Student: A binder has to make a protein surface trade water for a partner, covering its greasy parts without stranding its charged and polar groups. How does that work out for a site on a bacterial type II toxin-antitoxin system RelE/ParE family toxin?

The target sequence is: MVYKVEFSIEAANYIKKMDNSTRTTLLKWINKNLINCEDPRIHGKSLTGNKKGIWRYRVGNYRVLCDIQDEILTILVLEVGHRNKIYK

The starting minibinder, 67 residues long, is: MDEKLEKLFKEAVEELKERGRLPIESFDDYIVLFIPPDDNGKDYGLYIIKDDGFKKYFSKSKAEVER

Modelled complex:
């Protein structure tokens, strides 16, 4: 069983506005670690203290917030932001 | 490539209309991303990320997508 990745409109627009080098690094990380993964939680940290809810991933100076939806095997990227803005 | 990407774009539009979410697709050495228009933009775009590039492959107007 593997997961697919989807983006919220907010996250996609943030990615569109990133500089080329940073955006490529972020999307390559997502491709390596999240797209078609079997365990989306292995590299992340739960913000709700349980396996359901919102998960955060660290990619350099950026943070990726995801809703992991096990019933449809989907990782929904809710938000992308710099560590100083989204979580210090 | 063109026919495959056109199909992906059409599927992404339907996914967005139905679920309010945007797919990302990964291939051998590139990633495909569907991006809606921002505040100043008029077009939905399909973008390809390969190595150190980020290119809009093609786009459709907001009117065409939302018809």
């Amino acid at each position: 069983m593997v997961y697919k990745v989807e983006f919220s409109i907010e996250a996609a627009n943030y990615i569109k506005k990133m500089d080329n080098s940073t955006r490529t690094t972020l999307l390559k990380w997502i491709n390596k670690n999240l797209i078609n993964c079997e365990d989306p939680r292995i590299h992340g940290k739960s913000l709700t203290g349980n396996k359901k809810g919102i998960w955060r991933y660290r990619v350099g100076n950026y943070r990726v917030l995801c809703d992991i939806q096990d019933e449809i095997l989907t990782i929904l990227v809710l938000e992308v932001g710099h560590r100083n803005k989204i979580y210090k | 490539m063109d026919e495959k990407l056109e199909k992906l774009f059409k599927e992404a539009v339907e996914e967005l209309k139905e679920r309010g979410r945007l797919p990302i697709e990964s291939f051998d050495d590139y990633i495909v991303l569907f991006i809606p228009p921002d505040d100043n933009g008029k077009d939905y775009g399909l973008y390809i990320i390969k190595d150190d590039g980020f290119k809009k492959y093609f786009s459709k107007s907001k009117a065409e997508v939302e018809r």

Tutor: Every structure and binding outcome we discuss is computed, with none measured. Each round makes one replacement in the binder and compares it with the parent sequence, the best design so far.

Student: What does D38Q do, in a binder loop?

Tutor: The starting design has no reliable placement on the target, so D38 has no known partners. Predicted binding is essentially unchanged. Removing the charge leaves the placement uncertain, and the parent sequence stays.

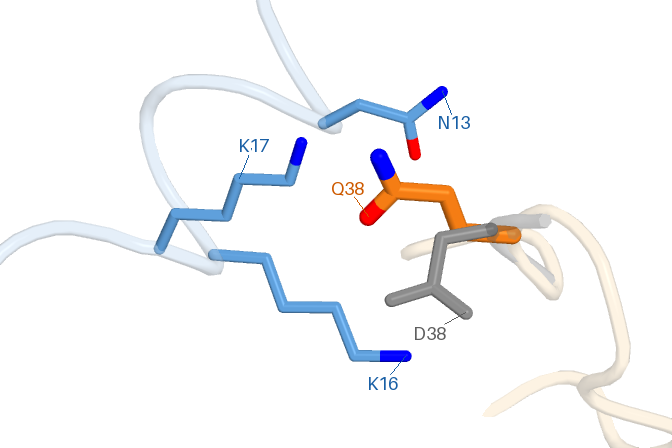
D38Q near target N13, K16 and K17, with the old side chain gray, the new one orange and target residues blue. Only one of the repeated predictions is pictured each time, with dashes for its possible hydrogen bonds; some don't hold up in repeat predictions, and the text doesn't count them.

Student: And D52G, in another loop?

Tutor: The contacts of D52 are equally unknown. This design ranks worse. It still has no settled position, though glycine may make the loop too flexible.

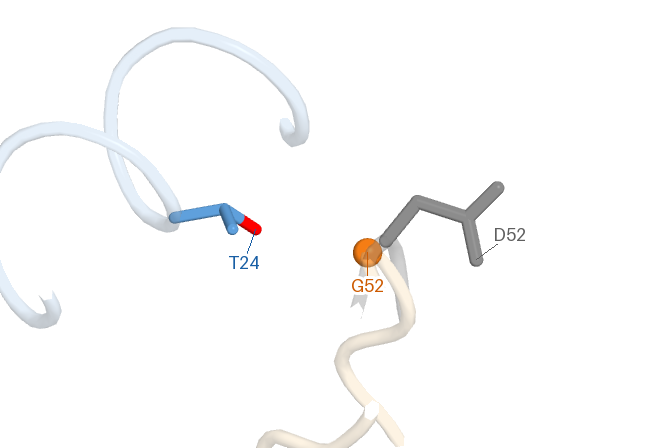
D52G beside target T24.

Student: What about S26E, in the first strand?

Tutor: No partner can be assigned to S26 yet. Predicted binding is reduced. The docking remains unresolved, so I can only suggest that glutamate's size or charge fits poorly.

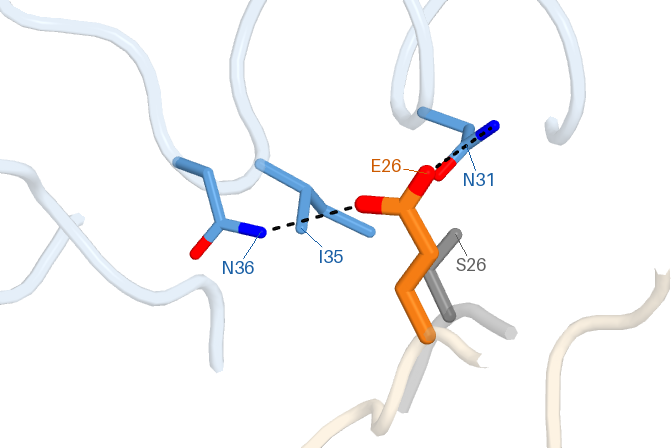
S26E with target N31, I35 and N36.

Student: Y47F takes a hydroxyl off the third strand. Does it matter?

Tutor: What Y47 touches is uncertain here. The two designs rank about equally. With neither convincingly docked, that says little about the hydroxyl's value in a formed interface.

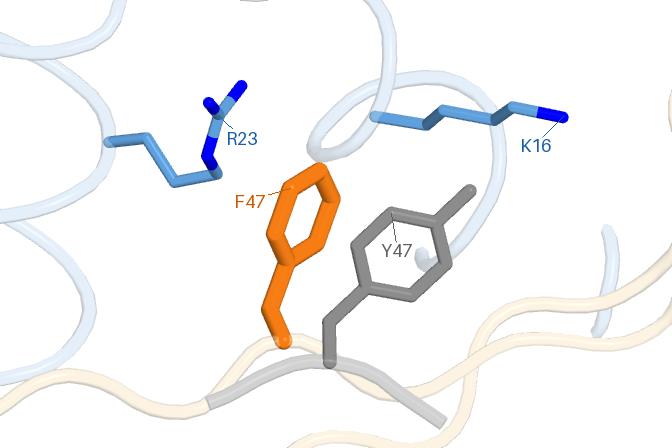
Y47F with target K16 and R23.

Student: R19E reverses a charge in the first helix. What follows?

Tutor: R19 has no dependable contacts at this stage. By the model, the variant is less likely to bind. Its position is unsettled too, but the positive charge may be useful.

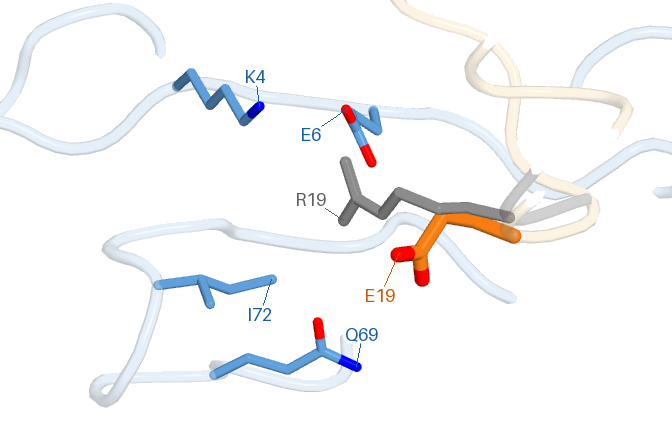
R19E near target K4, E6, Q69 and I72.

Student: How does D52A fare?

Tutor: It starts from the same aspartate with unknown partners, and is inferior by the score. No clear placement emerges. Since alanine loses too, glycine's flexibility is unlikely to be the whole explanation.

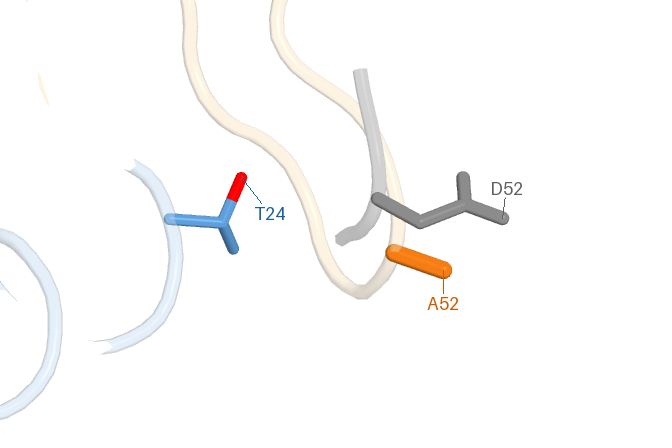
D52A beside target T24.

Student: And D52N?

Tutor: Again, the aspartate has no assignable contacts. Predicted binding holds level, so D52 stays. Asparagine just grazes target N20 and T24. Together, these variants suggest that a polar side chain of this shape matters more than its charge.

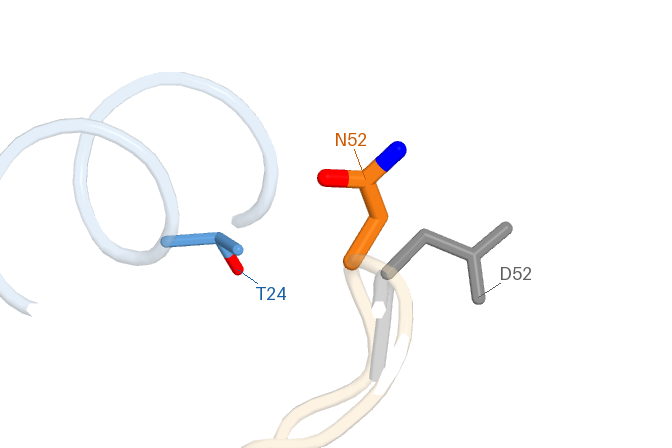
D52N beside target T24.

Student: What does S26H do?

Tutor: The serine's partners are still undefined. Histidine ranks worse. It gives no trustworthy docking, but both it and glutamate are larger than serine, so space may be limited.

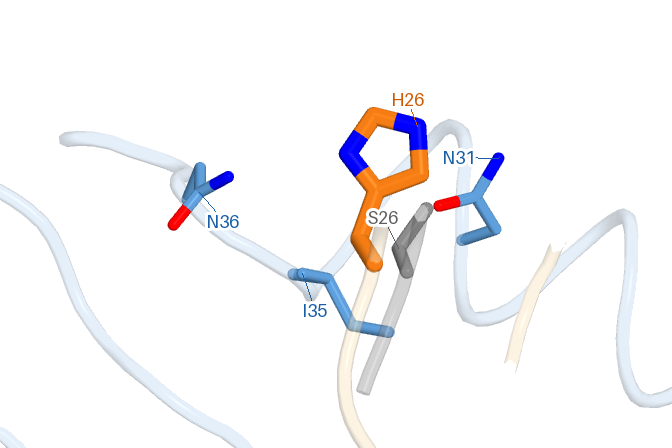
S26H with target N31, I35 and N36.

Student: What about E15I, in the first helix?

Tutor: Binder E15 has no established contacts either. Predicted binding is greatly improved, and E15I enters the parent sequence. The isoleucine only brushes target E6, too little to explain the gain. Removing a negative charge near that glutamate may relieve repulsion, or isoleucine may steady the binder's fold.

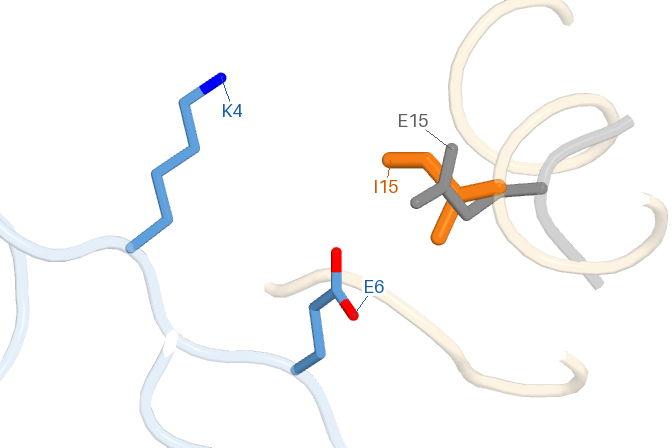
E15I with target K4 and E6.

Student: On that background, what does D38M do?

Tutor: D38 lightly touches target N13 and K16. The ranking hardly moves, and aspartate stays. Methionine rests against target A12 and N13, while binder P36 loses its contact with A12, so gain and loss may cancel.

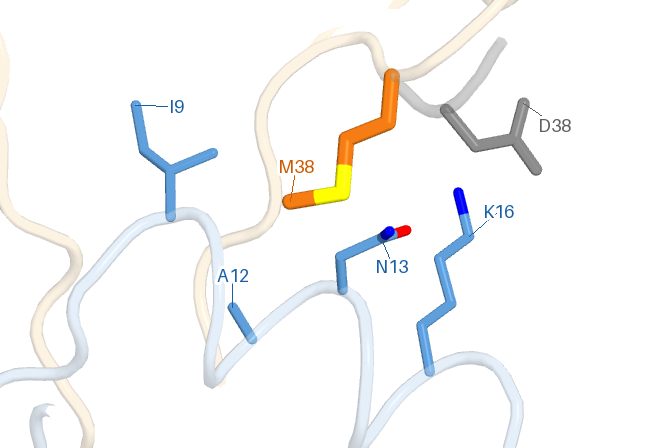
D38M among target I9, A12, N13 and K16.

Student: And P36A, in the same loop?

Tutor: P36 lies against target A12. Predicted binding is about the same, so proline is retained. Alanine only skims target I9, which suggests that the proline's contact is dispensable here.

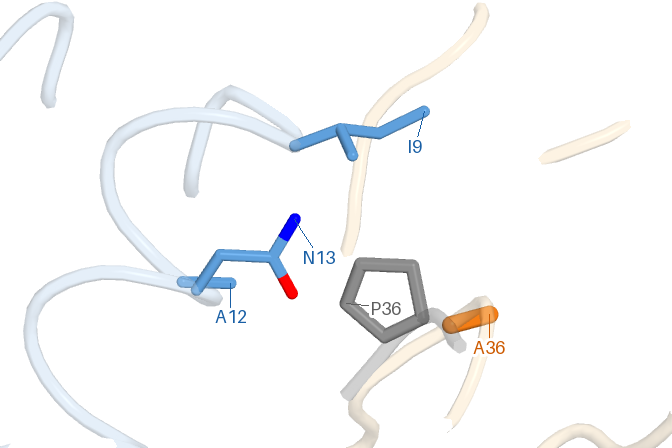
P36A with target I9, A12 and N13.

Student: What happens with R19Y?

Tutor: R19 now forms a salt bridge with target E6. The variant is inferior by the score. Tyrosine finds no lasting contact, and since glutamate also lost here, the position probably needs its positive charge.

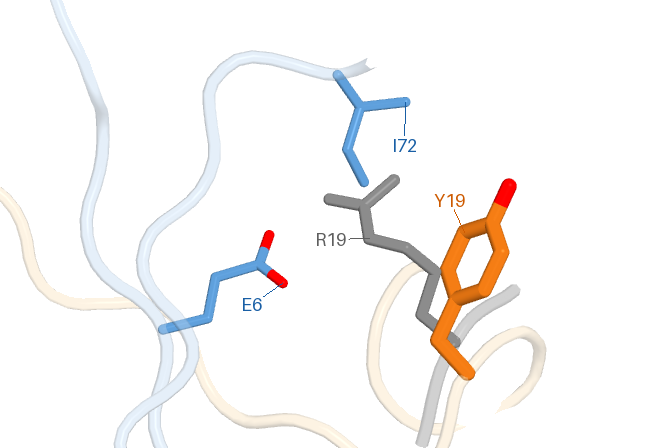
R19Y with target E6 and I72.

Student: How about L22F, in the first strand?

Tutor: The backbone of L22 hydrogen-bonds to the backbone of target F7. This round ranks better, and L22F is carried forward. Phenylalanine keeps that bond and also nestles against target F7, S8, I9 and A12. Its broad ring probably covers largely nonpolar surface that leucine leaves open.

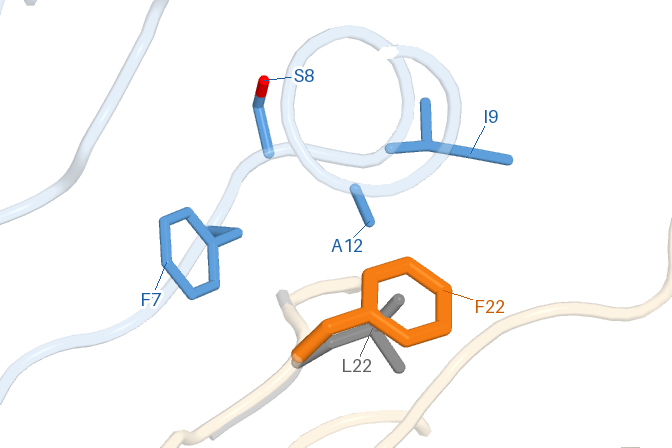
L22F with target F7, S8, I9 and A12.

Student: What does I35H do in the second strand?

Tutor: Binder I35 leans on target K16. Predicted binding is effectively unchanged, and isoleucine stays. Histidine touches target A12 and K16 and hydrogen-bonds to the A12 backbone, while binder R19 gains contact with target I72. The cost of stripping water from histidine may offset these additions.

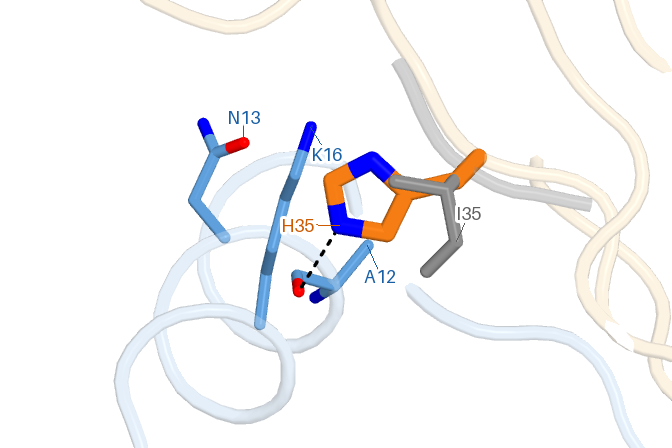
I35H with target A12, N13 and K16.

Student: And R21D, in the loop before the first strand?

Tutor: R21 lies against target E6 and L76, forms a salt bridge with that glutamate, and hydrogen-bonds to target Q69. By the model, the variant is far less likely to bind. Aspartate holds no steady contact, and the binder sits differently. A short acid probably cannot reach the same partners and is repelled by target E6.

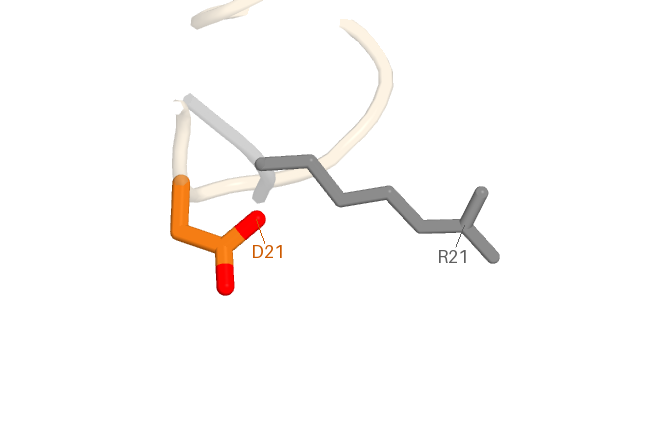
R21D, with the old binder laid onto the new pose and no target residue close enough to draw.

Student: I49L just moves a branch in a third-strand side chain. What comes of it?

Tutor: I49 rests on target L27. Predicted binding improves greatly, and I49L joins the parent sequence. Leucine reaches both T24 and L27 of the target. Binder L33 gains contact with target I15, and binder F54 with target L27, while binder I31 leaves target K28. Leucine's shape seems to let the whole hydrophobic face settle against the target's helices.

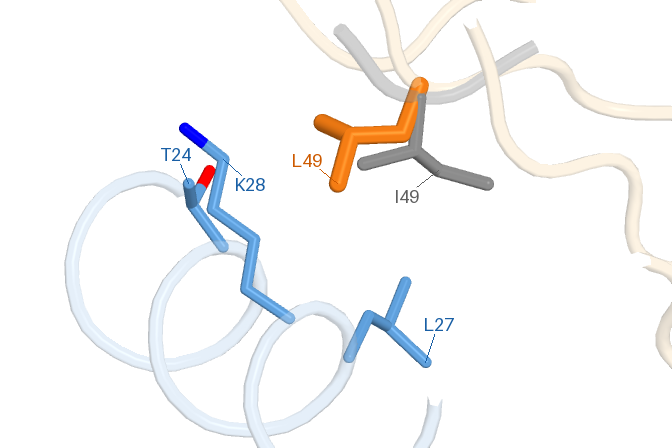
I49L with target T24, L27 and K28.

Student: What about the loop replacement P37S?

Tutor: P37 only grazes target N13. The design ranks worse. Serine brushes target K16, and its neighbors shift. Binder L33 trades target I15 for L27, and binder I35 gains target A12. Binder P36 loses target I9, and binder D38 loses a salt bridge to target K16. Proline's rigidity may hold these neighbors in place.

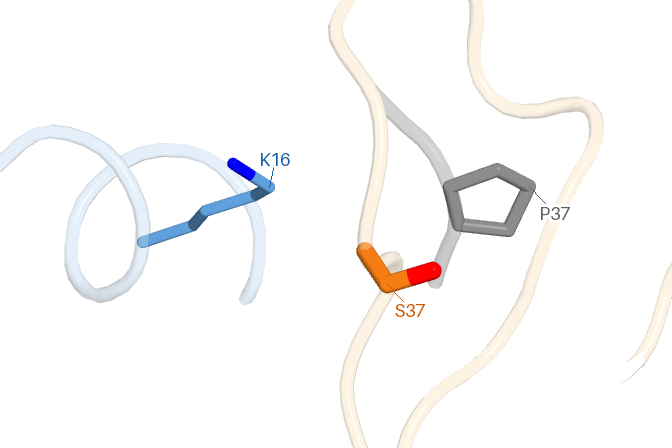
P37S near target K16, with the old binder laid onto the new pose.

Student: And Y57V, in the fourth strand?

Tutor: Y57 has no persistent contact with the target. The ranking is about level, so tyrosine stays. Valine makes none either, and although binder D52 gains contact with target T24 and a salt bridge to target K28, no predicted benefit follows.

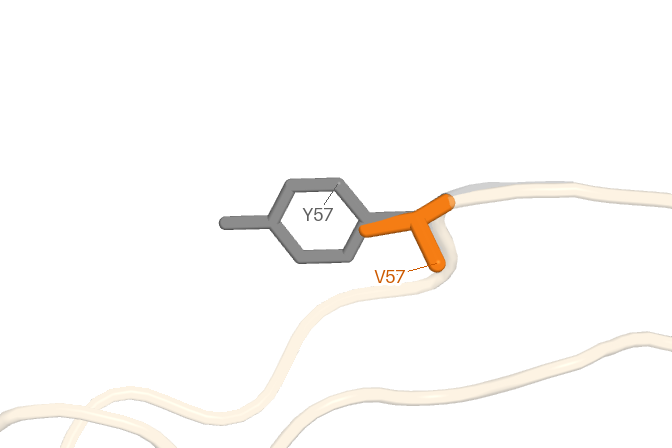
Y57V, with no target residue close enough to draw.

Student: What does R67Q do, at the binder's C terminus?

Tutor: R67 has no regular partner on the target. Predicted binding stays much the same, and arginine is kept. Glutamine finds no partner either, as expected for a position outside the interface.

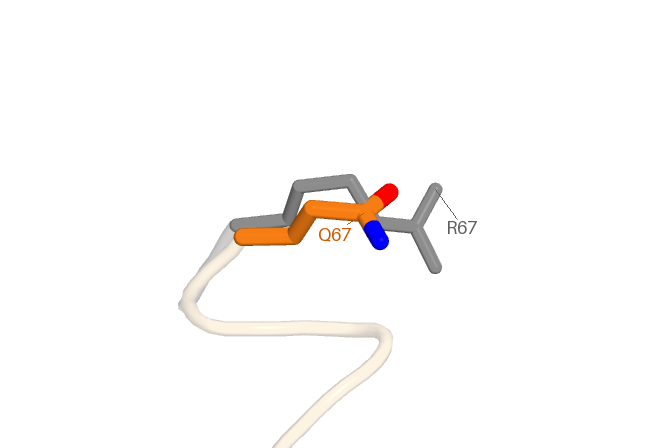
R67Q, with no target residue near enough to show.

Student: Which design comes out best overall?

Tutor: E15I+L22F+I49L, which ranks far better than the start and has a confidently predicted interface.

Its sequence is: MDEKLEKLFKEAVEILKERGRFPIESFDDYIVLFIPPDDNGKDYGLYILKDDGFKKYFSKSKAEVER

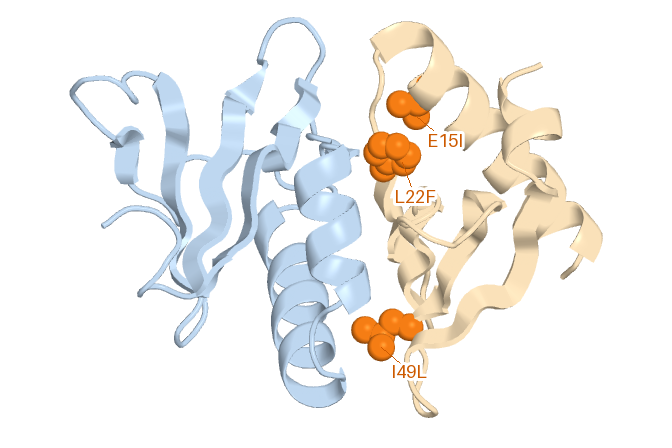
The final complex, with the target pale blue, the binder pale orange and the side chains of E15I+L22F+I49L as orange spheres.

Student: So what does this target want from a binder?

Tutor: The predictions favor a paired strand beside a fitted hydrophobic face. Binder F22 and I24 make backbone hydrogen bonds to target F7 and V5, respectively, and an aromatic ring at binder position 22 adds coverage. Binder I31, L49 and F54 gather around target L27, while binder L33 covers target F7 and I15. Shape counts here, with leucine strongly preferred to isoleucine at binder position 49. Binder positions 24, 31, 33 and 54 are never varied, so their roles rest on modelled contacts alone.

Student: And around that core?

Tutor: The predictions favor arginines at binder positions 19 and 21, both paired with target E6, and isoleucine over glutamate at binder position 15. Binder S26 hydrogen-bonds to target N31 and seems best kept small. Binder I35, D38 and Y47 meet target K16, though replacements there make little difference in earlier parent sequences. In the loops, the model prefers proline at binder position 37 and aspartate or asparagine at 52. It disfavors enlarging binder S26, loosening those loops and, above all, facing target E6 with acidic side chains.